Changing a nanobody against an Arabidopsis RNase H domain

The target is the RNase H type-1 domain of At1g65750, a putative ribonuclease H protein from Arabidopsis thaliana. Its site combines a strand, whose backbone offers hydrogen bonds, with helices bearing several aromatic side chains.

Target sequence: CVGWVKVNTDGASRGNPGLASAGGVLRDCTGAWCGGFSLNIGRCSAPQAELWGVYYGLYFAWEKKVPRVELEVDSEVIVGFLKTGISDSHPLSFLVRLCHGFLQKDWLVRIVHVYREANRLADGLANYAFS

Starting nanobody (122 residues): EVQVVESGGGLVQPGGSLRLSCAASGFSFSGYRVNVGWYRQAPGNQHERVAIIRSNGNTEYPDSVKGRFTISRDNAKNTGYLQMNSLKSEDTAVYYCATRGINRRIPLIGYWGQGTQVTVSS

Predicted complex (target, then binder):
């Protein structure tokens, strides 16, 4: 992978909470495939699943040793938590702090909300984790 | 760095055969509970699992491909295979290899390749 990496992630739960999964796709600035992953998470809420997808998306991007990452997520709420933080008492605070650990590393991460149409492969990989 | 790479796709006439390969690197198929699966997606459709082979050798197929597709694995070569016989136009799709169950803790991580195109057309 060269230059910077675009990371698309998504998470899903079959209930709230329910059986949960996530997925992600990484491509470099030339469009070349850098990897794809899925997660079987067990039982959690949909926002928790989305945050697990973001965490591992950032983890895999960090291993690519690139100075810049564009993180694209299909949830305005999750994007908000990542950009502004969350109350220490909020049920999601642990996962948001884990993600912030990656965001604070020596690289530039741009966090962008995208709609489902622009995130279809990540959504597909997340849904396949139930299979 | 973990990678999964599919190969063997192409254009084939109805009734023909193809053999897909799934080469993995950065981890071992002989590791803890590694399962290998093949999935496909045609335009406008959801992904469909078309075969899985588990670490114990057990295989599963949906009715749509049962009897026509055979999954196998060679743990020494870190490679999975999908033999596709009696191909139909409905089998046209991008085929993805995925490995799952590589670690022991939740979340269980699956690694996916970029896919290989299979086209069944006259």
């Amino acid at each position: 992978c060269v230059g910077w990496v675009k990371v698309n992630t998504d998470g899903a739960s079959r209930g709230n909470p329910g059986l949960a999964s996530a997925g992600g796709v990484l491509r470099d600035c030339t469009g070349a495939w850098c990897g794809g992953f899925s997660l079987n998470i067990g039982r959690c809420s949909a926002p928790q699943a989305e945050l697990w997808g973001v965490y591992y998306g950032l983890y895999f991007a960090w291993e690519k040793k690139v100075p810049r990452v564009e993180l694209e997520v299909d949830s305005e709420v999750i994007v908000g938590f990542l950009k502004t933080g969350i109350s220490d008492s909020h049920p999601l605070s642990f996962l948001v702090r884990l993600c912030h650990g990656f965001l604070q590393k020596d690289w530039l991460v741009r966090i962008v909300h995208v709609y489902r149409e622009a995130n279809r492969l990540a959504d597909g990989l997340a849904n396949y984790a139930f299979s | 760095e973990v990678q999964v790479v599919e190969s063997g796709g192409g254009l084939v006439q109805p009734g023909g055969s193809l053999r897909l390969s799934c080469a993995a690197s950065g981890f071992s198929f002989s590791g803890y509970r590694v399962n290998v699966g093949w999935y496909r997606q045609a335009p406008g459709n959801q992904h469909e699992r078309v075969a899985i082979i588990r670490s114990n050798g057990n295989t599963e197929y949906p009715d749509s491909v049962k009897g026509r597709f055979t999954i196998s694995r060679d743990n020494a070569k870190n490679t999975g295979y999908l033999q596709m016989n009696s191909l139909k136009s409905e089998d046209t799709a991008v085929y993805y290899c995925a490995t799952r169950g590589i670690n022991r803790r939740i979340p269980l991580i699956g690694y996916w390749g970029q896919g290989t195109q299979v086209t069944v057309s006259s």

Nothing here is measured: all structures and effects on binding are computed predictions. Numbering runs sequentially along each chain rather than by an antibody scheme, and residues belong to the binder unless marked as the target's.

At the start, Leu108 and Gly110 of the CDR3 loop and framework Trp112 make backbone hydrogen bonds with target Asn40, Ser38 and Gly36, respectively. Ile106, Pro107, Ile109 and Tyr111 cover a neighbouring hydrophobic patch. Each variant is made from, and compared with, the best design so far, called the parent.

Variant 1, p.Asn103Gly with p.Leu108Ser, is predicted to bind more tightly and becomes the parent. Position 103 has no lasting target contact either way, and Ser108 keeps the bond to target Asn40. That bond uses only backbone atoms, so it does not require leucine, but the contacts do not explain the gain.

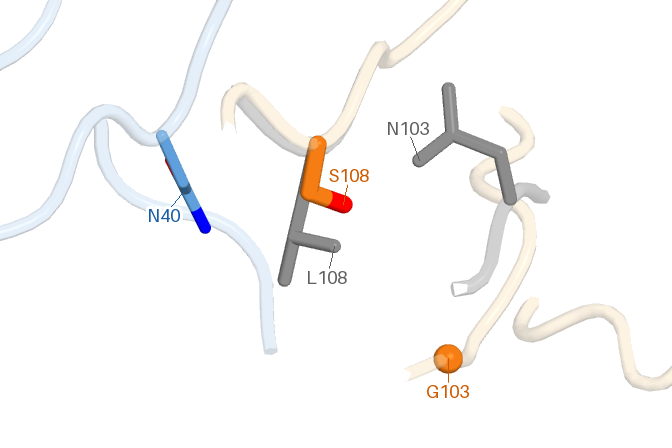
Changes p.Leu108Ser and p.Asn103Gly with target Asn40, showing old side chains in gray, new ones in orange and target residues in blue. These views use one predicted model apiece and draw its polar contacts as dashes; only those that persist from model to model count as bonds in the text.

Variant 2 pairs p.Arg105Pro with p.Ser108Trp and is expected to hurt greatly. Arg105 has no regular partner in the parent, while Ser108 bonds to target Asn40; the variant cannot be placed reliably. Proline's restricted backbone or tryptophan's bulk might distort the loop.

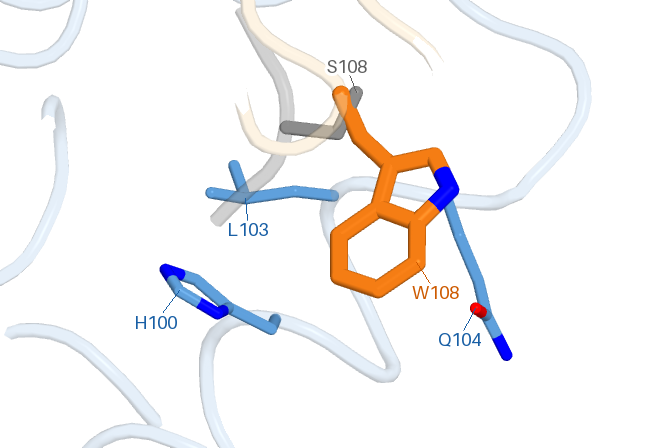
Change p.Ser108Trp, with the old binder overlaid on the new pose, and target His100, Leu103 and Gln104.

In variant 3, p.Pro107Asp and p.Ser108Trp are predicted to be severely damaging. The parent's Pro107 rests against target Leu39, Ile41, Trp52 and Tyr56, where burying a charge would probably be costly. However, the new pose is uncertain, and tryptophan may share the blame.

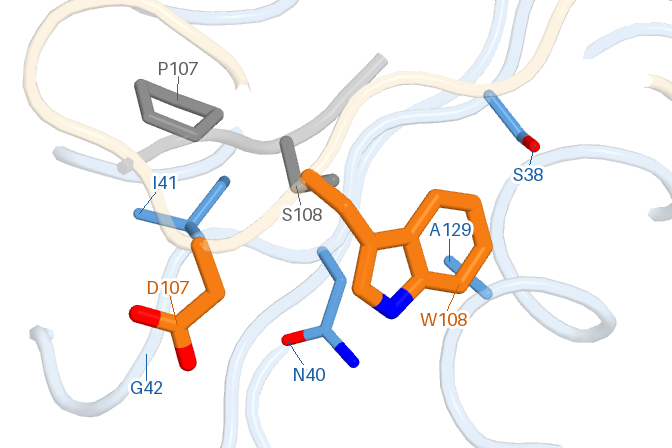
Changes p.Pro107Asp and p.Ser108Trp, with the old binder overlaid on the new pose, and target Ser38, Asn40 and Ile41.

With p.Asn35Tyr and p.Gly110Lys, variant 4 is predicted to bind far more weakly. In the parent, Asn35 of CDR1 makes no stable contact and Gly110 pairs with target Ser38. Both replacements add bulk, but no trustworthy pose emerges to show its effect.

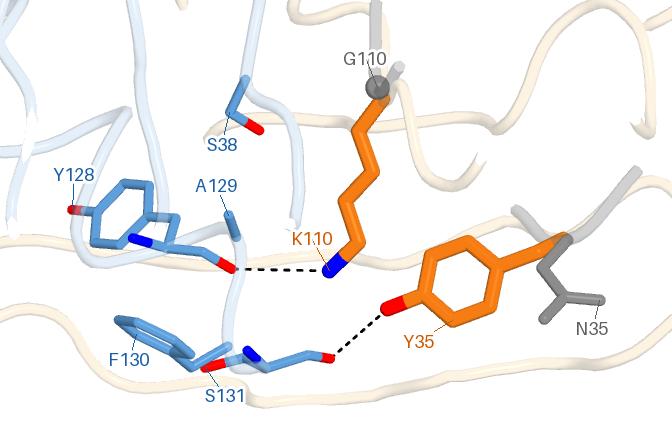
Changes p.Gly110Lys and p.Asn35Tyr with target Ser38 and Tyr128 through Ser131.

Variant 5 carries p.Val36Trp and p.Ile106Thr, which are predicted to be tolerated without benefit, so the parent stays. Position 36 remains out of contact. The smaller, more polar Thr106 only grazes target Asn40 and Ile41, whereas isoleucine sits against Ile41, and Ile109 loses target Leu39. Those contacts may be dispensable, or their loss offset.

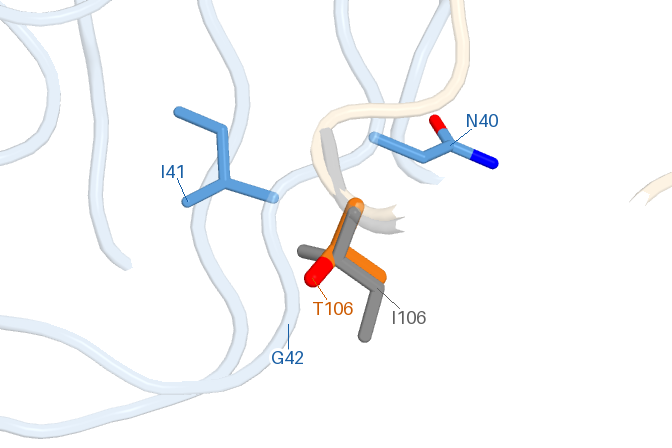
Change p.Ile106Thr with target Asn40, Ile41 and Gly42.

The single change in variant 6, p.Gly37Met, is predicted to be very harmful. Neither residue at this CDR1 position engages the target consistently. Nearby Tyr39 gains hydrogen bonds to the backbone of target Tyr128 and Ser131, while Glu1 loses its salt bridge to target Lys64. The added side chain may alter how the nanobody sits.

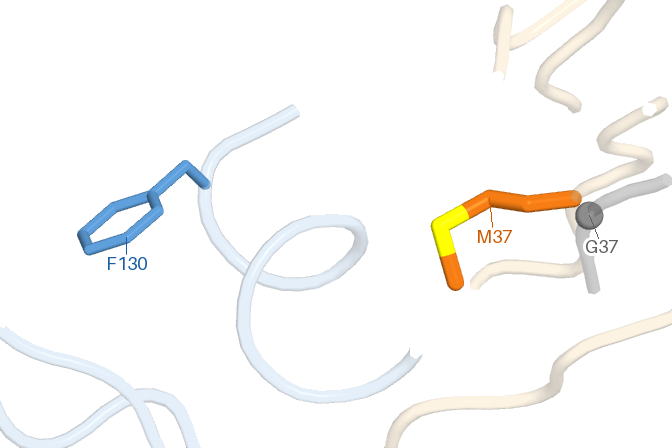
Change p.Gly37Met with target Phe130.

Variant 7 combines p.Ile52Pro and p.Pro107Trp, and much weaker binding is predicted. Ile52 lies in CDR2, without a regular target partner, whereas Pro107 occupies the hydrophobic patch. No dependable pose results. Tryptophan may be too large for the patch, or the new proline may disturb the fold.

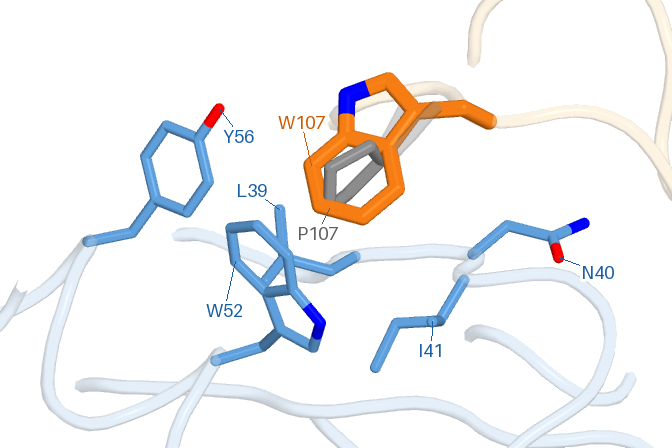
Change p.Pro107Trp with target Leu39, Ile41, Trp52 and Tyr56.

In variant 8, p.Val36Ile with p.Gly110Tyr is expected to hurt. Position 36 again has no partner, and Tyr110 retains the backbone bond to target Ser38. Yet Ile109 leaves target Phe60 and Trp112 stops packing against target Ser38, suggesting that the ring crowds its neighbours.

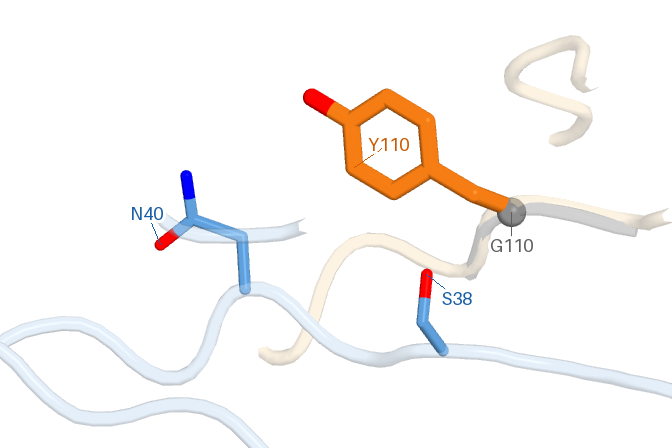
Change p.Gly110Tyr with target Ser38 and Asn40.

Variant 9 isolates p.Gly110Lys and is predicted to bind more weakly. Lysine keeps the backbone bond, leans on target Ser38 and hydrogen-bonds to the backbone of target Tyr128 and Ser131. Meanwhile Trp112 again loses its packing on target Ser38. Added hydrogen bonds need not mean a better fit.

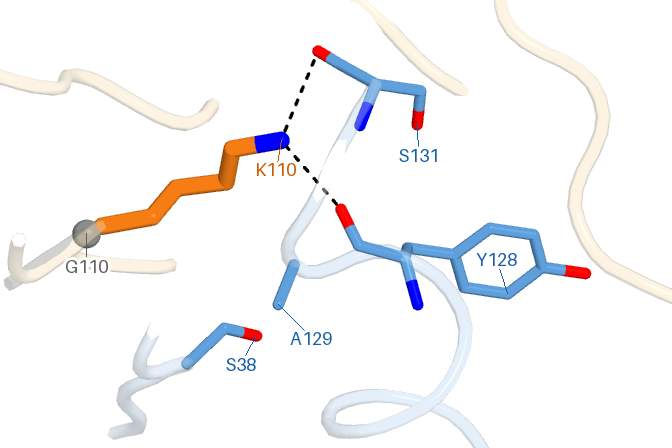
Change p.Gly110Lys with target Ser38, Tyr128 and Ser131.

Variant 10, p.Ile106Leu, is expected to help slightly and becomes the parent. Both side chains lie against target Ile41. Leucine keeps the hydrophobic character but branches farther from the backbone, which may ease the fit.

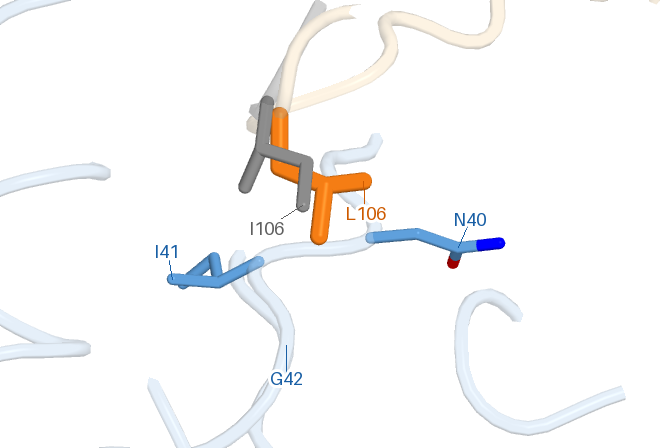
Change p.Ile106Leu with target Asn40, Ile41 and Gly42.

In variant 11, p.Gly110Gln is predicted to be harmful. The bond to target Ser38 survives and Arg100 gains one to the backbone of target Ala129, but Tyr39 comes away from target Tyr128. As with tyrosine and lysine, a side chain here seems to unsettle packing elsewhere.

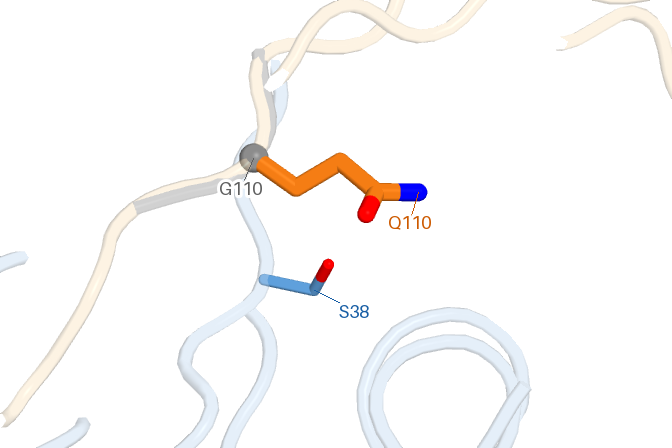
Change p.Gly110Gln with target Ser38.

Variant 12 joins p.Pro107Ile to p.Gly110Lys and is predicted to be harmless but no better, so it is not kept. This parent's Pro107 touches target Ile41 and Trp52; isoleucine also reaches target Leu39, and Lys110 repeats its hydrogen bonds. The pose shifts, bringing Glu1 and Val2 to target Glu63, while Tyr39 and Trp112 lose target Tyr128 and Leu106 loses target Ile41. Since lysine alone is expected to hurt, isoleucine may be compensating.

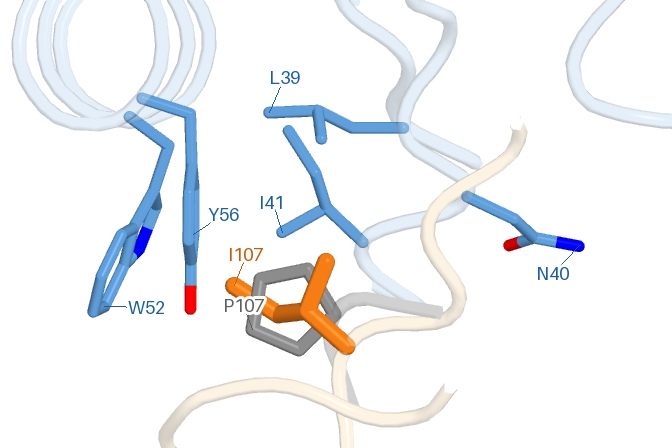
Change p.Pro107Ile with target Leu39, Ile41, Trp52 and Tyr56.

For variant 13, p.Pro107Tyr with p.Ser108Asn, the prediction is far weaker binding. Tyr107 meets target Leu39, Trp52 and Tyr56 but not Ile41, and Asn108 gives up the backbone bond to target Asn40. Leu106 and Ile109 also lose packing. The large ring may lever the loop off the strand, though the two changes cannot be separated.

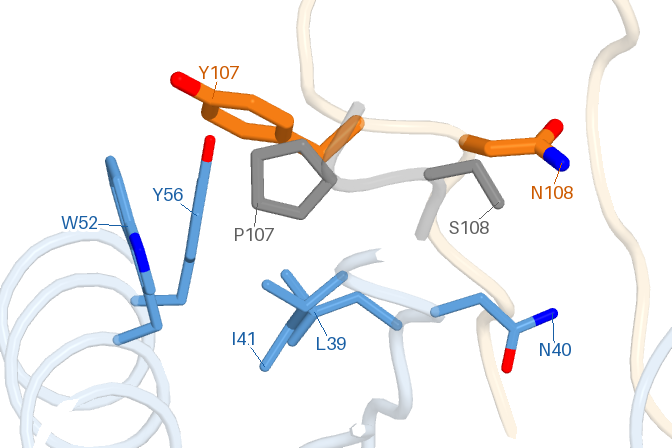
Changes p.Pro107Tyr and p.Ser108Asn with target Leu39, Asn40, Trp52 and Tyr56.

Variant 14, with p.Pro107Ser and p.Gly110Lys, is expected to hurt badly. Lys110 still pairs with target Ser38, but Ser107 holds no stable contact, Leu106 loses target Ile41 and Ser108 loses target Asn40. This differs from variant 12 only at 107, suggesting that a hydrophobic residue there anchors the surrounding loop.

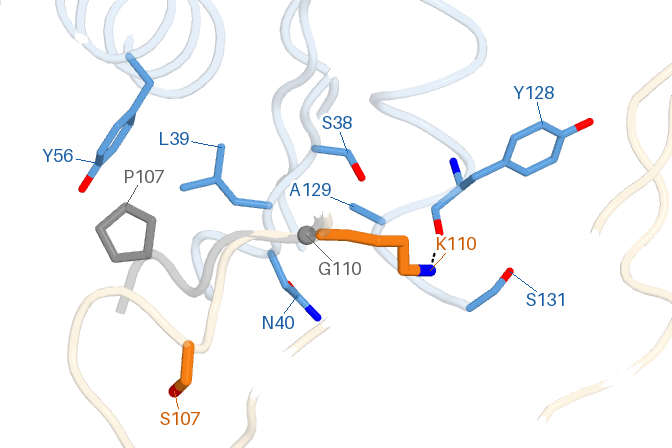
Changes p.Pro107Ser and p.Gly110Lys with target Ser38, Leu39, Tyr56 and Tyr128.

In variant 15, p.Pro107Leu and p.Ser108Phe are predicted to be highly damaging. The parent's proline packing and serine backbone bond give way to an uncertain placement. Hydrophobicity alone appears insufficient: leucine's shape or phenylalanine's size may be at fault.

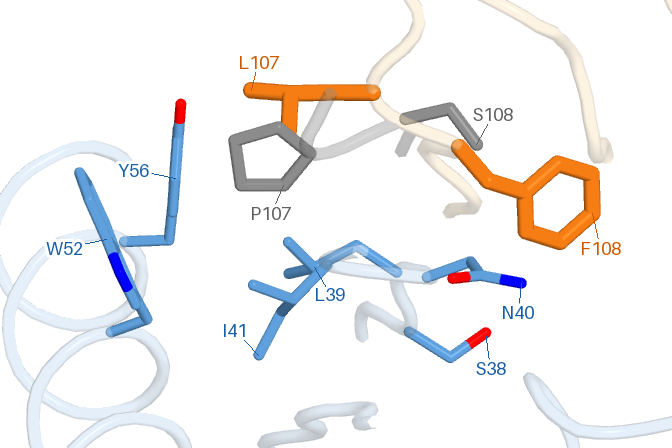
Changes p.Pro107Leu and p.Ser108Phe with target Asn40, Ile41, Trp52 and Tyr56.

Variant 16 brings p.Gly101Ile and p.Ile102Thr, which together are predicted to be advantageous, and it becomes the parent. Neither CDR3 position holds a target contact before or after, so direct contacts offer no explanation. Replacing a flexible glycine may steady the loop, but neither change is tested alone.

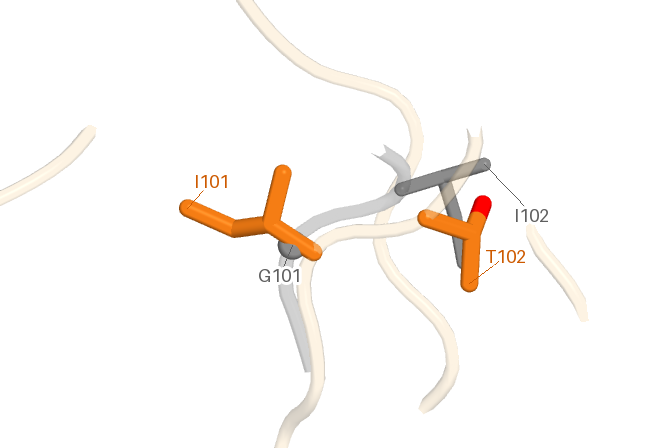
Changes p.Gly101Ile and p.Ile102Thr, with no target residue near enough to draw.

Variant 17, p.Arg54Tyr with p.Ala98Trp, is predicted to bind much more weakly, so the parent stays. Position 54 in CDR2 has no lasting target contact either way. In CDR3, Trp98 reaches target Ser131, where alanine has no partner. His47 and Arg49 gain hydrogen bonds to target Tyr128 and Ser131, respectively, but Trp112 no longer rests against target Ser38. The new ring may disturb the fit along the strand, though the change at 54 could also contribute.

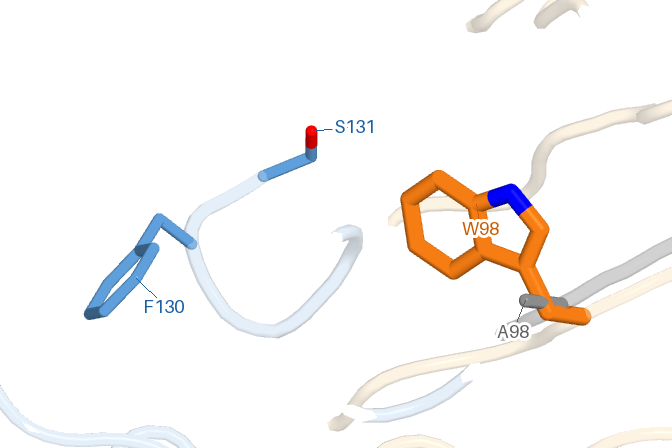
Change p.Ala98Trp with target Phe130 and Ser131.

The best design overall is variant 16, carrying p.Gly101Ile, p.Ile102Thr, p.Asn103Gly, p.Ile106Leu and p.Leu108Ser. It is predicted to bind far more tightly than the start, with a confidently modelled interface in which Arg100 also rests against target Asn40.

Final sequence: EVQVVESGGGLVQPGGSLRLSCAASGFSFSGYRVNVGWYRQAPGNQHERVAIIRSNGNTEYPDSVKGRFTISRDNAKNTGYLQMNSLKSEDTAVYYCATRITGRRLPSIGYWGQGTQVTVSS

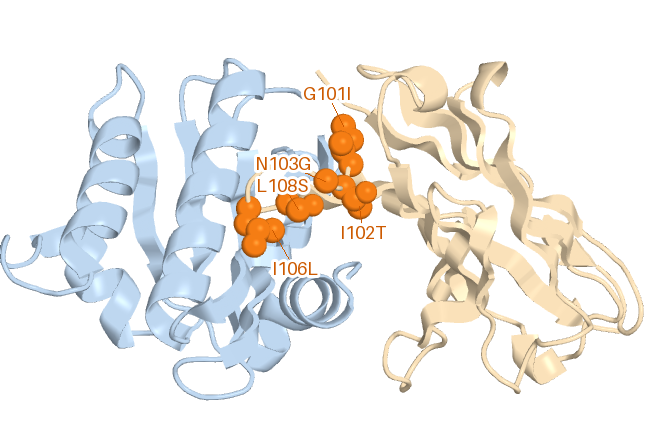
The whole final complex, with the target pale blue, the binder pale orange and side chains that differ from the start as orange spheres.

For this target, the predictions favor backbone pairing of binder positions 108, 110 and 112 with target Asn40, Ser38 and Gly36, using a small serine at 108 and glycine at 110. Beside these they favor hydrophobic side chains: Leu106 on target Ile41, a compact Pro107 (or possibly isoleucine) against target Leu39, Ile41 and Trp52, and Ile109 and Tyr111 on target Phe60. Aromatic Tyr39 and Trp112 meet target Tyr128 and acidic Glu1 meets target Lys64, though these, like 109 and 111, are never varied. CDR3 positions outside the contact surface are also predicted to help.

The predictions argue against polar or large aromatic residues at 107 and aromatic residues at 108, all seen only in paired changes. They also disfavor methionine at 37 and long or bulky side chains at 110, even when these bring new hydrogen bonds.